Target, a Knr4/Smi1-like domain-containing protein from Gammaproteobacteria: MNSIDLFVKNWGSKSVMVPIKDHDIKELESKLNIFVPDSYKYLISTYGLVHTPNVLTKICDLSSELSEVQDFLSLEDIFSLSKLYEMTGMPKGHILFASDCKGNMFCFKLTDCARQKTDVPVWFFDHDLCTVNKVSQSFIGWLEEFNAL

Starting binder, an antibody Fv: VH: DVQLQESGPSLVKPSQTLSLTCSVTGDLVEDHFWSWIRKFPGNRLEYMGYVFSPRLIGYNPSLKSRISITRDTSKNQYYLDLNSVTTEDTATYYCANLKRQYWGQGTLVTVSA VL: DIVLTQSPATLSVTPGNSVSLSCRASQSVKPFLHWYQQKSHESPRLLIKYFPLRESGIPSRFSGSGSGTDFTLSINSVETEDFGMYFCQQSLKQIYTFGGGTKLEIK

Co-folded model of the target and the binder:
């Protein structure tokens, strides 16, 4: 079982999740002139927009400093919220893909999406501090941090 | 697909406890932040508080000494208890998930002798 | 607490005319400011999410403009179905808060 499958098994809500169709992903890539990482594409095309409510519970139980993830953004929201968040102080050059419960955002750098890659670093935007910091060297590694909780 | 339904008494006497239940179908109560919101006769809305888990609960400071919001994952329900009610607590009470825009139909509770 | 002050309390308008509803926040809340419509005997309906984004299915006659503390909901060419209560709501910080509301009524 790969780390992505394990993440969804460990943390994915039992609610209905609908896999994102490859056509819709390619449309987003064309619209933004980017290539989403293969690792992220595997997650959303296999499992859909995963909701992970129990990560927050576990982080609180452990008093962990890991930033919790709660929702993966819809393709429509990736486009609209990336633009909106830049207007509110987020540094330019990011693609949002997931959120915590407070509206902070996990993102990729656009420069890492200029060509097809298997995996890319994950960054975190804190909207209270207006900071973007790297939280993992890779998307798979980022999911593995949740799997280790 | 997701439905929220409030249930409980429509009439409560002053000084008693107002207890309401929100029944959730089509989603899991343990998966989300759930809120209680009330609308007074003058059409003012008040956010009362939320529950996510037994340790992640928050209450409006104006109600903090009187309010309790809890959940039961086995029944897929969450609850409002409002102690020591007065006629000023007469309102339509809604259960809601604001992030997903799930709303109950609302239940009018009248506090009257 | 983040206080949201709405004005006016009541706004009378003839269908076909345009109106603007004001919401002022006690601190900067953008983009975590939302607008709801509530008609009699209905649950609140989300119009504007993460100001100024329209919710899916909301007519284009509804629009938002404003800054981090001053938010305006505009309704171009008010239709008879638009009469009712309007509330702003902030989701920057728990505990969330609503504005006092504006009643939009037929003149």
């Amino acid at each position: 079982m790969n780390s992505i499958d394990l993440f969804v098994k460990n943390w994915g809500s039992k609610s209905v999740m609908v896999p994102i169709k490859d056509h819709d992903i390619k449309e987003l890539e064309s619209k933004l002139n980017i290539f989403v990482p293969d690792s992220y594409k595997y997650l959303i095309s296999t499992y859909g927009l995963v909701h992970t409510p129990n990560v927050l519970t576990k982080i609180c139980d452990l008093s962990s400093e890991l930033s919790e993830v709660q929702d993966f953004l819809s393709l429509e929201d990736i486009f609209s919220l990336s633009k909106l968040y830049e207007m509110t102080g987020m540094p330019k050059g990011h693609i949002l893909f997931a959120s915590d419960c407070k509206g902070n955002m996990f993102c990729f750098k656009l420069t890492d999406c200029a060509r097809q890659k298997t995996d890319v670093p994950v960054w975190f935007f804190d909207h209270d501090l207006c900071t973007v910091n790297k939280v993992s060297q890779s998307f798979i590694g980022w999911l593995e941090e949740f799997n280790a909780l | 697909d997701v439905q929220l339904q409030e249930s409980g008494p429509s009439l409560v006497k002053p000084s008693q406890t107002l207890s309401l239940t929100c029944s959730v179908t089509g989603d899991l109560v343990e998966d989300h932040f759930w809120s209680w919101i009330r609308k007074f006769p003058g059409n003012r809305l008040e956010y009362m508080g939320y529950v996510f888990s037994p340790r992640l609960i928050g209450y409006n400071p104006s109600l903090k000494s009187r309010i309790s919001i809890t959940r039961d994952t086995s029944k897929n329900q969450y609850y409002l208890d409002l102690n020591s009610v007065t006629t000023e607590d007469t309102a339509t009470y809604y259960c809601a998930n604001l992030k997903r825009q799930y709303w109950g139909q609302g239940t009018l509770v009248t506090v009257s002798a | 607490d983040i206080v949201l002050t709405q004005s006016p309390a009541t706004l009378s308008v003839t269908p076909g005319n345009s109106v603007s509803l004001s919401c002022r926040a006690s601190q900067s809340v953008k983009p975590f400011l939302h607008w709801y419509q509530q008609k009699s005997h209905e649950s609140p309906r989300l119009l504007i999410k993460y100001f100024p984004l329209r919710e899916s299915g909301i007519p284009s006659r509804f629009s938002g403009s404003g800054s981090g503390t001053d938010f305006t909901l505009s309704i171009n060419s008010v239709e008879t179905e638009d009469f009712g209560m309007y509330f702003c709501q902030q989701s920057l910080k728990q505990i969330y808060t609503f504005g006092g509301g504006t009643k939009l009524e037929i003149k």

The site included two largely hydrophobic helical patches on the target, one around Pro53, Leu56 and Cys60, the other around Leu84, Tyr85 and Thr88. Loops contributed Ser13 to Ser15, His51, Cys101 and His127, while Asp61, Asp71 and Asp77 supplied negative charge.

Binder residues are marked HC (heavy chain) or LC (light chain), unmarked residues are the target's, and numbering is sequential along each chain. All structures and effects on binding were computed, not measured. Each round modified the working design, meaning the best one so far.

Round 1 made the replacement HC D31H in CDR-H1. The aspartate had hydrogen-bonded to Ser13, made a backbone hydrogen bond with His51 and rested against Pro53. Predicted affinity decreased sharply relative to the starting design. No reliable pose emerged, but the bulkier ring may have fitted poorly among these neighbours.

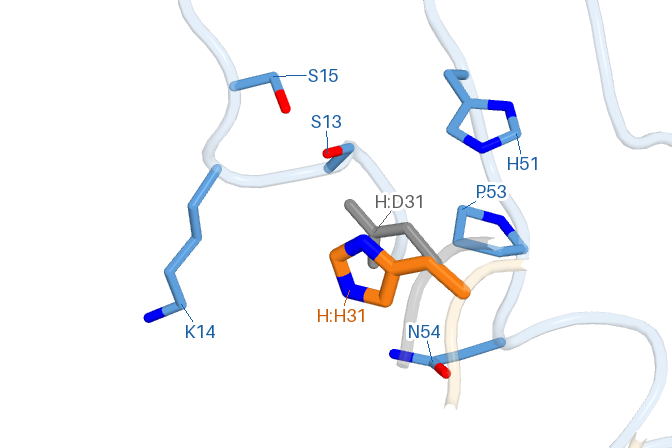
HC D31H, with the old side chain gray, the new one orange and target residues, including Ser13, His51 and Pro53, blue. Dashes in these pictures mark polar contacts in a single prediction; the description keeps to bonds found in a majority of the models.

Round 2 tried HC D31G, removing the same side chain from beside Ser13 and Pro53. This greatly impaired modelled binding, and the pose was again uncertain. Since larger and smaller residues both failed, aspartate's particular shape and polarity probably mattered, and glycine may also have loosened the loop.

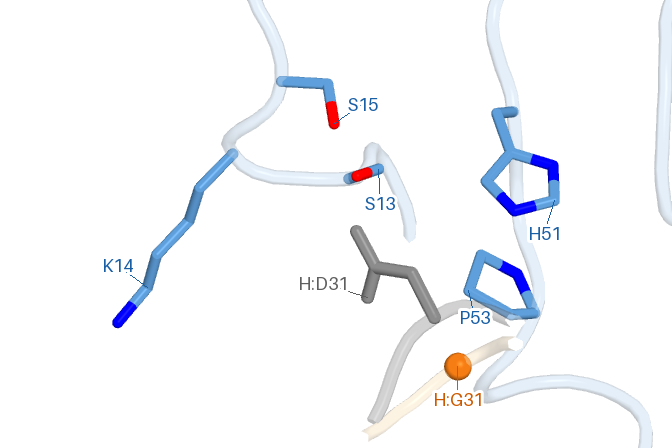
HC D31G near Ser13, His51 and Pro53.

In round 3, HC L56I changed a CDR-H2 leucine that lay against the target's Leu56 and Cys60. Introducing it raised predicted affinity, and it entered the working design. Isoleucine touched the same hydrophobic partners, so the contacts did not explain the gain.

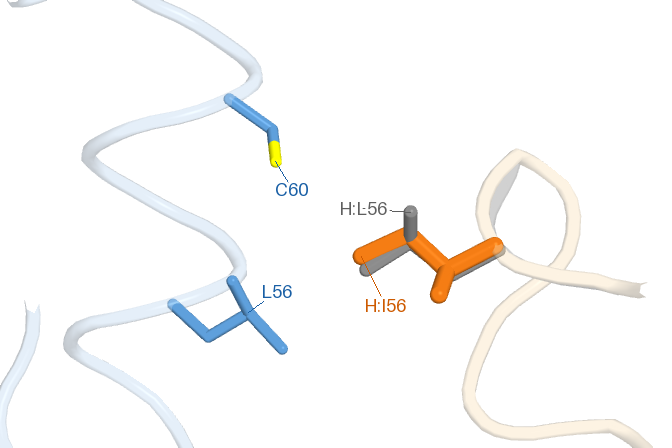
HC L56I beside the target's Leu56 and Cys60.

Round 4, HC F33Y, added a hydroxyl to a CDR-H1 ring that packed against Leu56 and Cys101. Computed affinity fell steeply. No dependable pose was available to inspect, but burying a polar group without a hydrogen-bond partner would be a plausible cause.

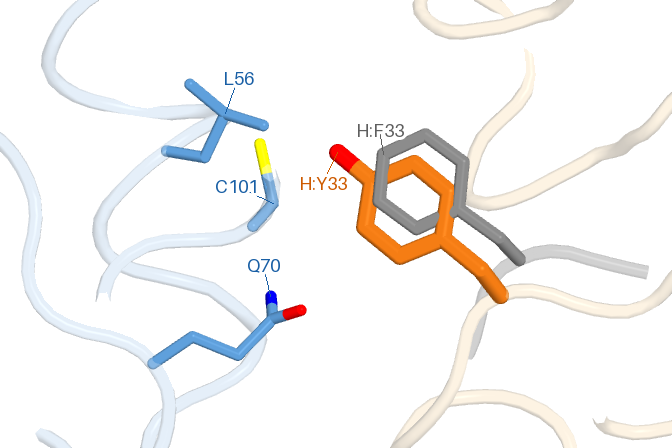
HC F33Y with Leu56, Gln70 and Cys101.

Round 5 introduced HC L28Y in CDR-H1, where leucine only grazed Lys14. The binder was predicted to bind more tightly, and the replacement was kept. Tyrosine packed against Lys14, perhaps because its broad ring suited the long lysine side chain. The gain came although HC Asp31 lost its hydrogen bond to Ser13 and LC Pro31 its contact with Tyr85, suggesting that the Ser13 bond alone did not account for the aspartate's importance.

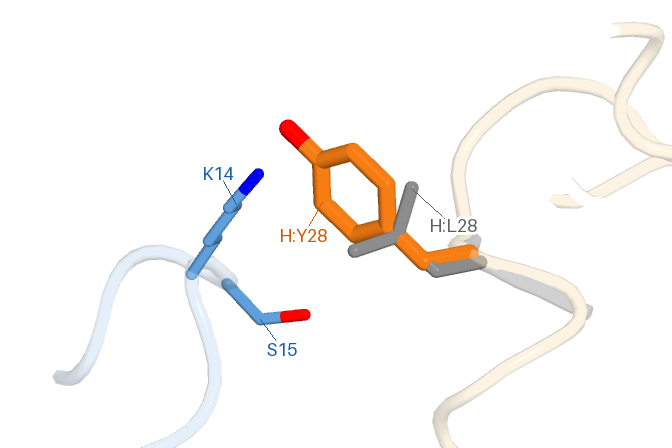
HC L28Y beside Lys14 and Ser15.

Round 6 tested HC F52P, replacing a CDR-H2 phenylalanine that sat against Pro53 and Leu56. Modelled binding declined severely, and the complex could not be placed with confidence. Proline probably sacrificed the ring's hydrophobic coverage and may also have distorted the backbone.

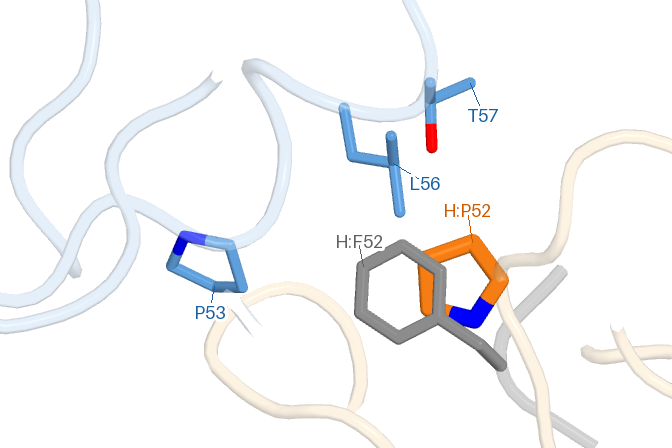
HC F52P with Pro53, Leu56 and Thr57.

Round 7 moved to CDR-L1 with LC P31R, where proline contacted Leu84 and Thr88. Predicted affinity decreased, so proline stayed. Arginine kept both contacts, and LC Lys30 gained a hydrogen bond to the His127 backbone. The cost of placing a charge on a mostly nonpolar patch may have outweighed that bond.

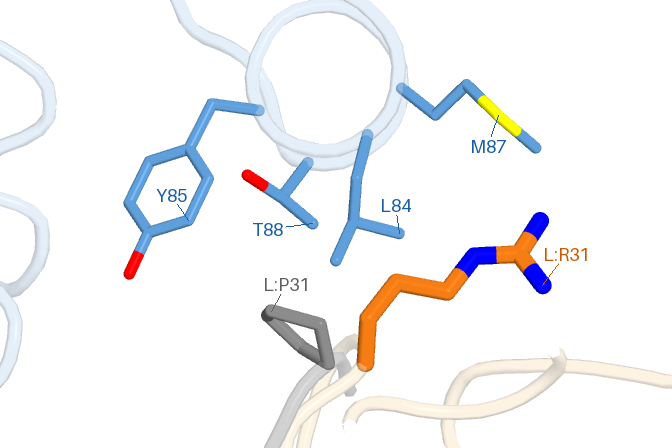
LC P31R near Leu84, Tyr85 and Thr88.

In round 8, LC P52E replaced a CDR-L2 proline that scarcely reached Leu84. It improved computed binding and was carried forward. Glutamate packed against Leu84, as LC Phe51 now did too, and LC Leu53 reached Ser80. With no new salt bridge, the likely benefit was a loop that settled closer to the helix once freed from proline.

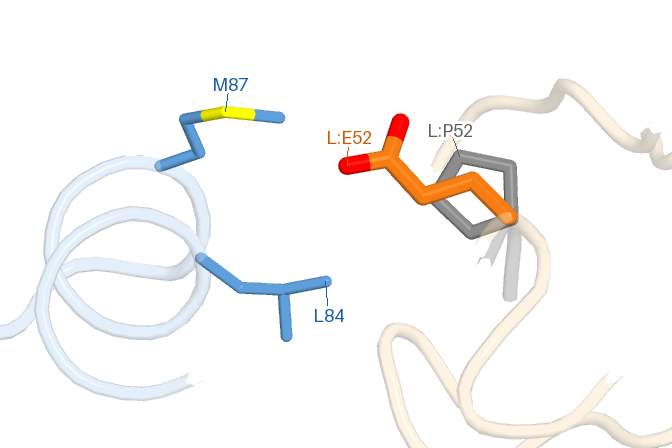
LC P52E beside Leu84 and Met87.

Round 9 combined LC P31L/Q94S. The proline lay against Leu84 and Thr88, while the CDR-L3 glutamine had no lasting target contact. The pair raised predicted affinity, and both joined the working design. LC Leu31 covered Tyr85 as well as Leu84 and Thr88, LC Lys30 bonded to the His127 backbone, and LC Ser94 stayed uninvolved. Leucine plausibly suited this patch better than arginine had, but neither replacement was tested alone, so the credit could not be divided.

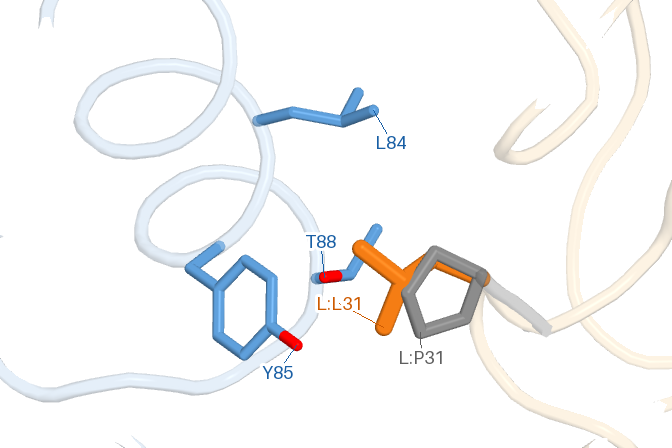
LC P31L with Leu84, Tyr85 and Thr88.

Round 10, HC E30K, reversed the charge of a CDR-H1 glutamate that formed a salt bridge with Lys14. Modelled affinity held steady, and the working design was unchanged. The new lysine merely brushed Asn54, and HC Tyr28 lost its packing on Lys14. New contacts of LC Lys30 with Thr88 and LC Phe51 with Met87 may have compensated.

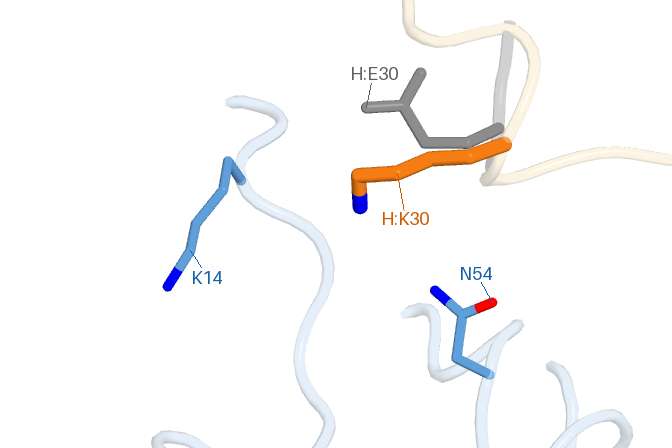
HC E30K near Lys14 and Asn54.

Round 11 made LC L92S in CDR-L3, where leucine lightly touched His127 and Asp128. The variant was expected to bind about as tightly as the working design and was not adopted. Serine was equally marginal, suggesting that this position contributed little. A new salt bridge between LC Lys93 and Asp128 brought no evident benefit.

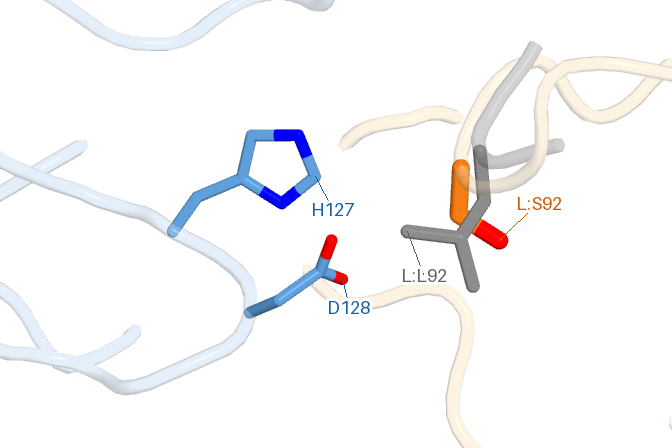
LC L92S beside His127 and Asp128.

In round 12, LC F32Y added a hydroxyl to a CDR-L1 ring then resting against Tyr85 and His127. Predicted binding held steady, and phenylalanine stayed. Tyrosine still packed against His127 and hydrogen-bonded to Tyr85 and the Gly103 backbone. Those bonds may only have repaid the cost of stripping water from the hydroxyl.

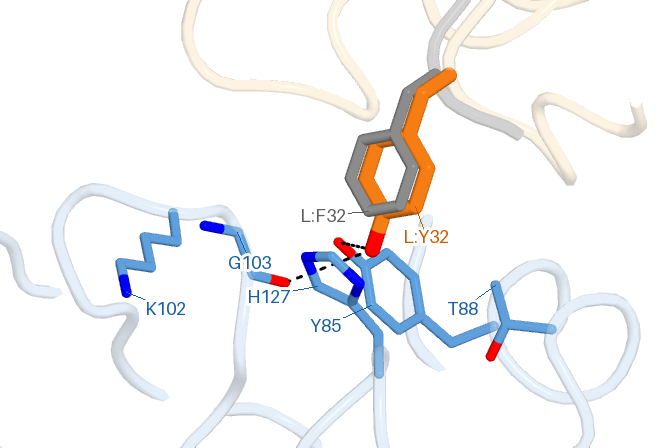
LC F32Y with Tyr85, Gly103 and His127.

Round 13 tested HC D27S in CDR-H1, where aspartate hydrogen-bonded to Ser15. Computed affinity was maintained, and the replacement was set aside. Serine made no stable contact, so the bond was probably worth little, as is common when water can substitute for a partner.

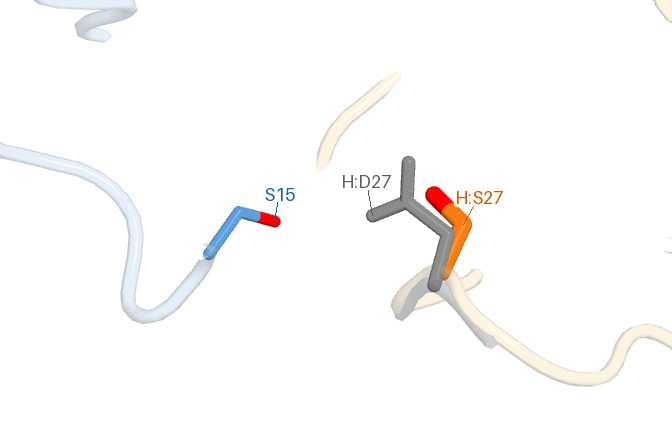
HC D27S near Ser15.

Round 14 returned to the leucine at the edge of His127 and Asp128 with LC L92Y. It had no clear effect on predicted binding and was not kept. Tyrosine packed against His127 and hydrogen-bonded to Asp128. In addition, LC Lys93 formed a salt bridge with Asp128, LC Lys30 met Thr88 and LC Phe51 met Met87. The richer contacts did not explain the flat outcome, a reminder that a visible interaction need not bring a net gain.

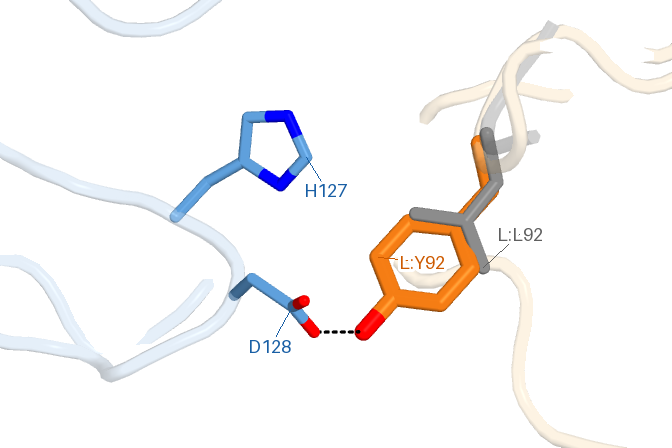
LC L92Y beside His127 and Asp128.

Round 15 combined HC R55K/LC K49S. The CDR-H2 arginine had formed a salt bridge with Asp61, and the framework lysine another with Asp77. The pair left modelled affinity about the same and was not carried forward. HC Lys55 hardly reached Asp61, and LC Ser49 had no steady contact. Both bridges therefore seemed dispensable, although opposing effects could have cancelled.

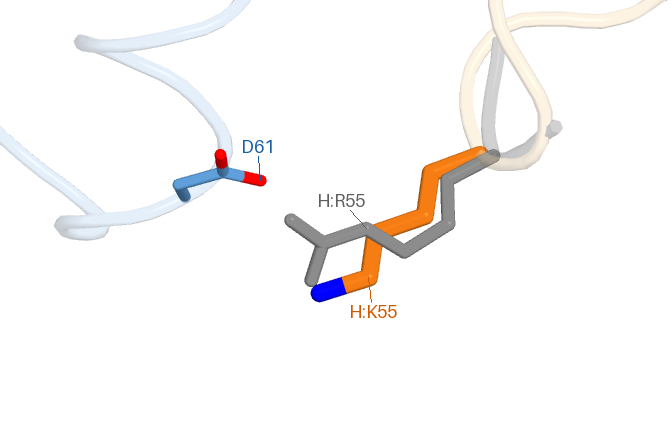
HC R55K near Asp61.

Round 16, HC I56L, restored the original leucine where isoleucine contacted the target's Leu56 and Cys60. Predicted affinity held steady, and isoleucine remained. Leucine touched the same partners. The advantage seen in round 3 may thus have depended on the rest of the design, or partly reflected variation in the predictions.

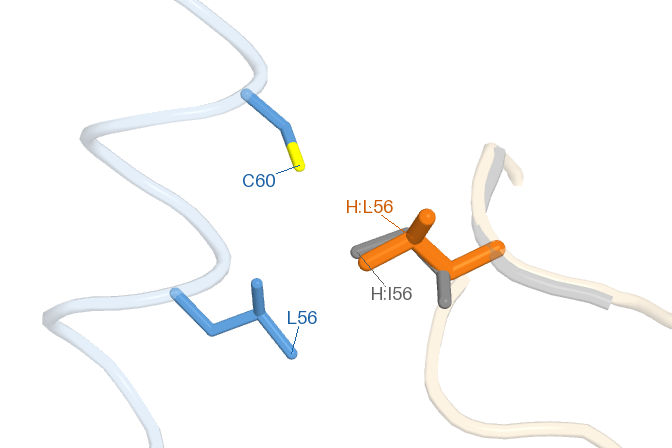
HC I56L beside the target's Leu56 and Cys60.

Round 17 introduced HC R55S, shortening the side chain that paired with Asp61. The binder was predicted to bind about as tightly as before, and arginine was retained. Serine made no lasting contact, which supported the inference that this salt bridge added little.

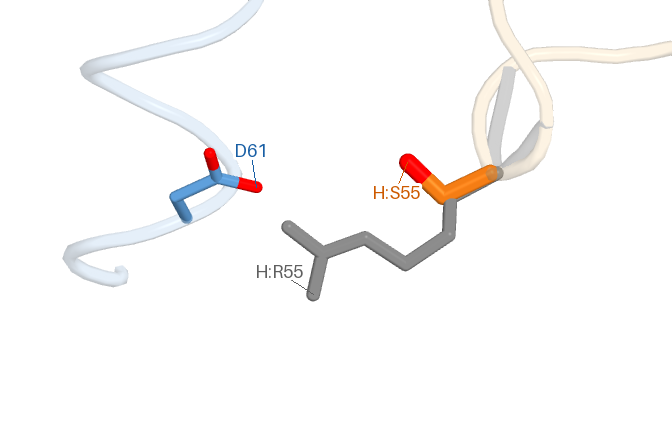
HC R55S near Asp61.

The best design overall came from round 9. It carried HC L28Y/L56I and LC P31L/P52E/Q94S, had a confidently modelled interface and was predicted to bind far better than the start.

Final design: VH: DVQLQESGPSLVKPSQTLSLTCSVTGDYVEDHFWSWIRKFPGNRLEYMGYVFSPRIIGYNPSLKSRISITRDTSKNQYYLDLNSVTTEDTATYYCANLKRQYWGQGTLVTVSA VL: DIVLTQSPATLSVTPGNSVSLSCRASQSVKLFLHWYQQKSHESPRLLIKYFELRESGIPSRFSGSGSGTDFTLSINSVETEDFGMYFCQQSLKSIYTFGGGTKLEIK

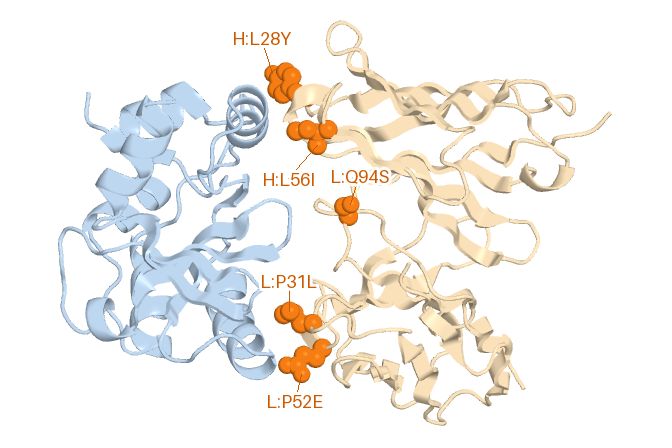
The final complex, with the target pale blue, the binder pale orange and side chains that differ from the start as orange spheres.

The predictions favored a binder anchored by HC Asp31 beside His51 and Pro53, with HC Phe33 and HC Phe52 covering the hydrophobic surface around Leu56. Around that core, they favored isoleucine or leucine at HC 56 and tyrosine at HC 28 against Lys14. On the Leu84 helix, they preferred glutamate to proline at LC 52, apparently for closer loop packing, and favored leucine at LC 31, tested only alongside LC Ser94. HC Arg100 kept its salt bridge with Asp71, but its importance was never tested.

The replacements to avoid, by these predictions, were histidine or glycine at HC 31, tyrosine at HC 33, proline at HC 52 and arginine at LC 31. Polar contacts could be lost at HC 27, 30 and 55, or added at LC 32 and 92, with little computed effect. On the whole, the predictions rewarded an intact heavy-chain core and closer packing around it more than extra hydrogen bonds or salt bridges.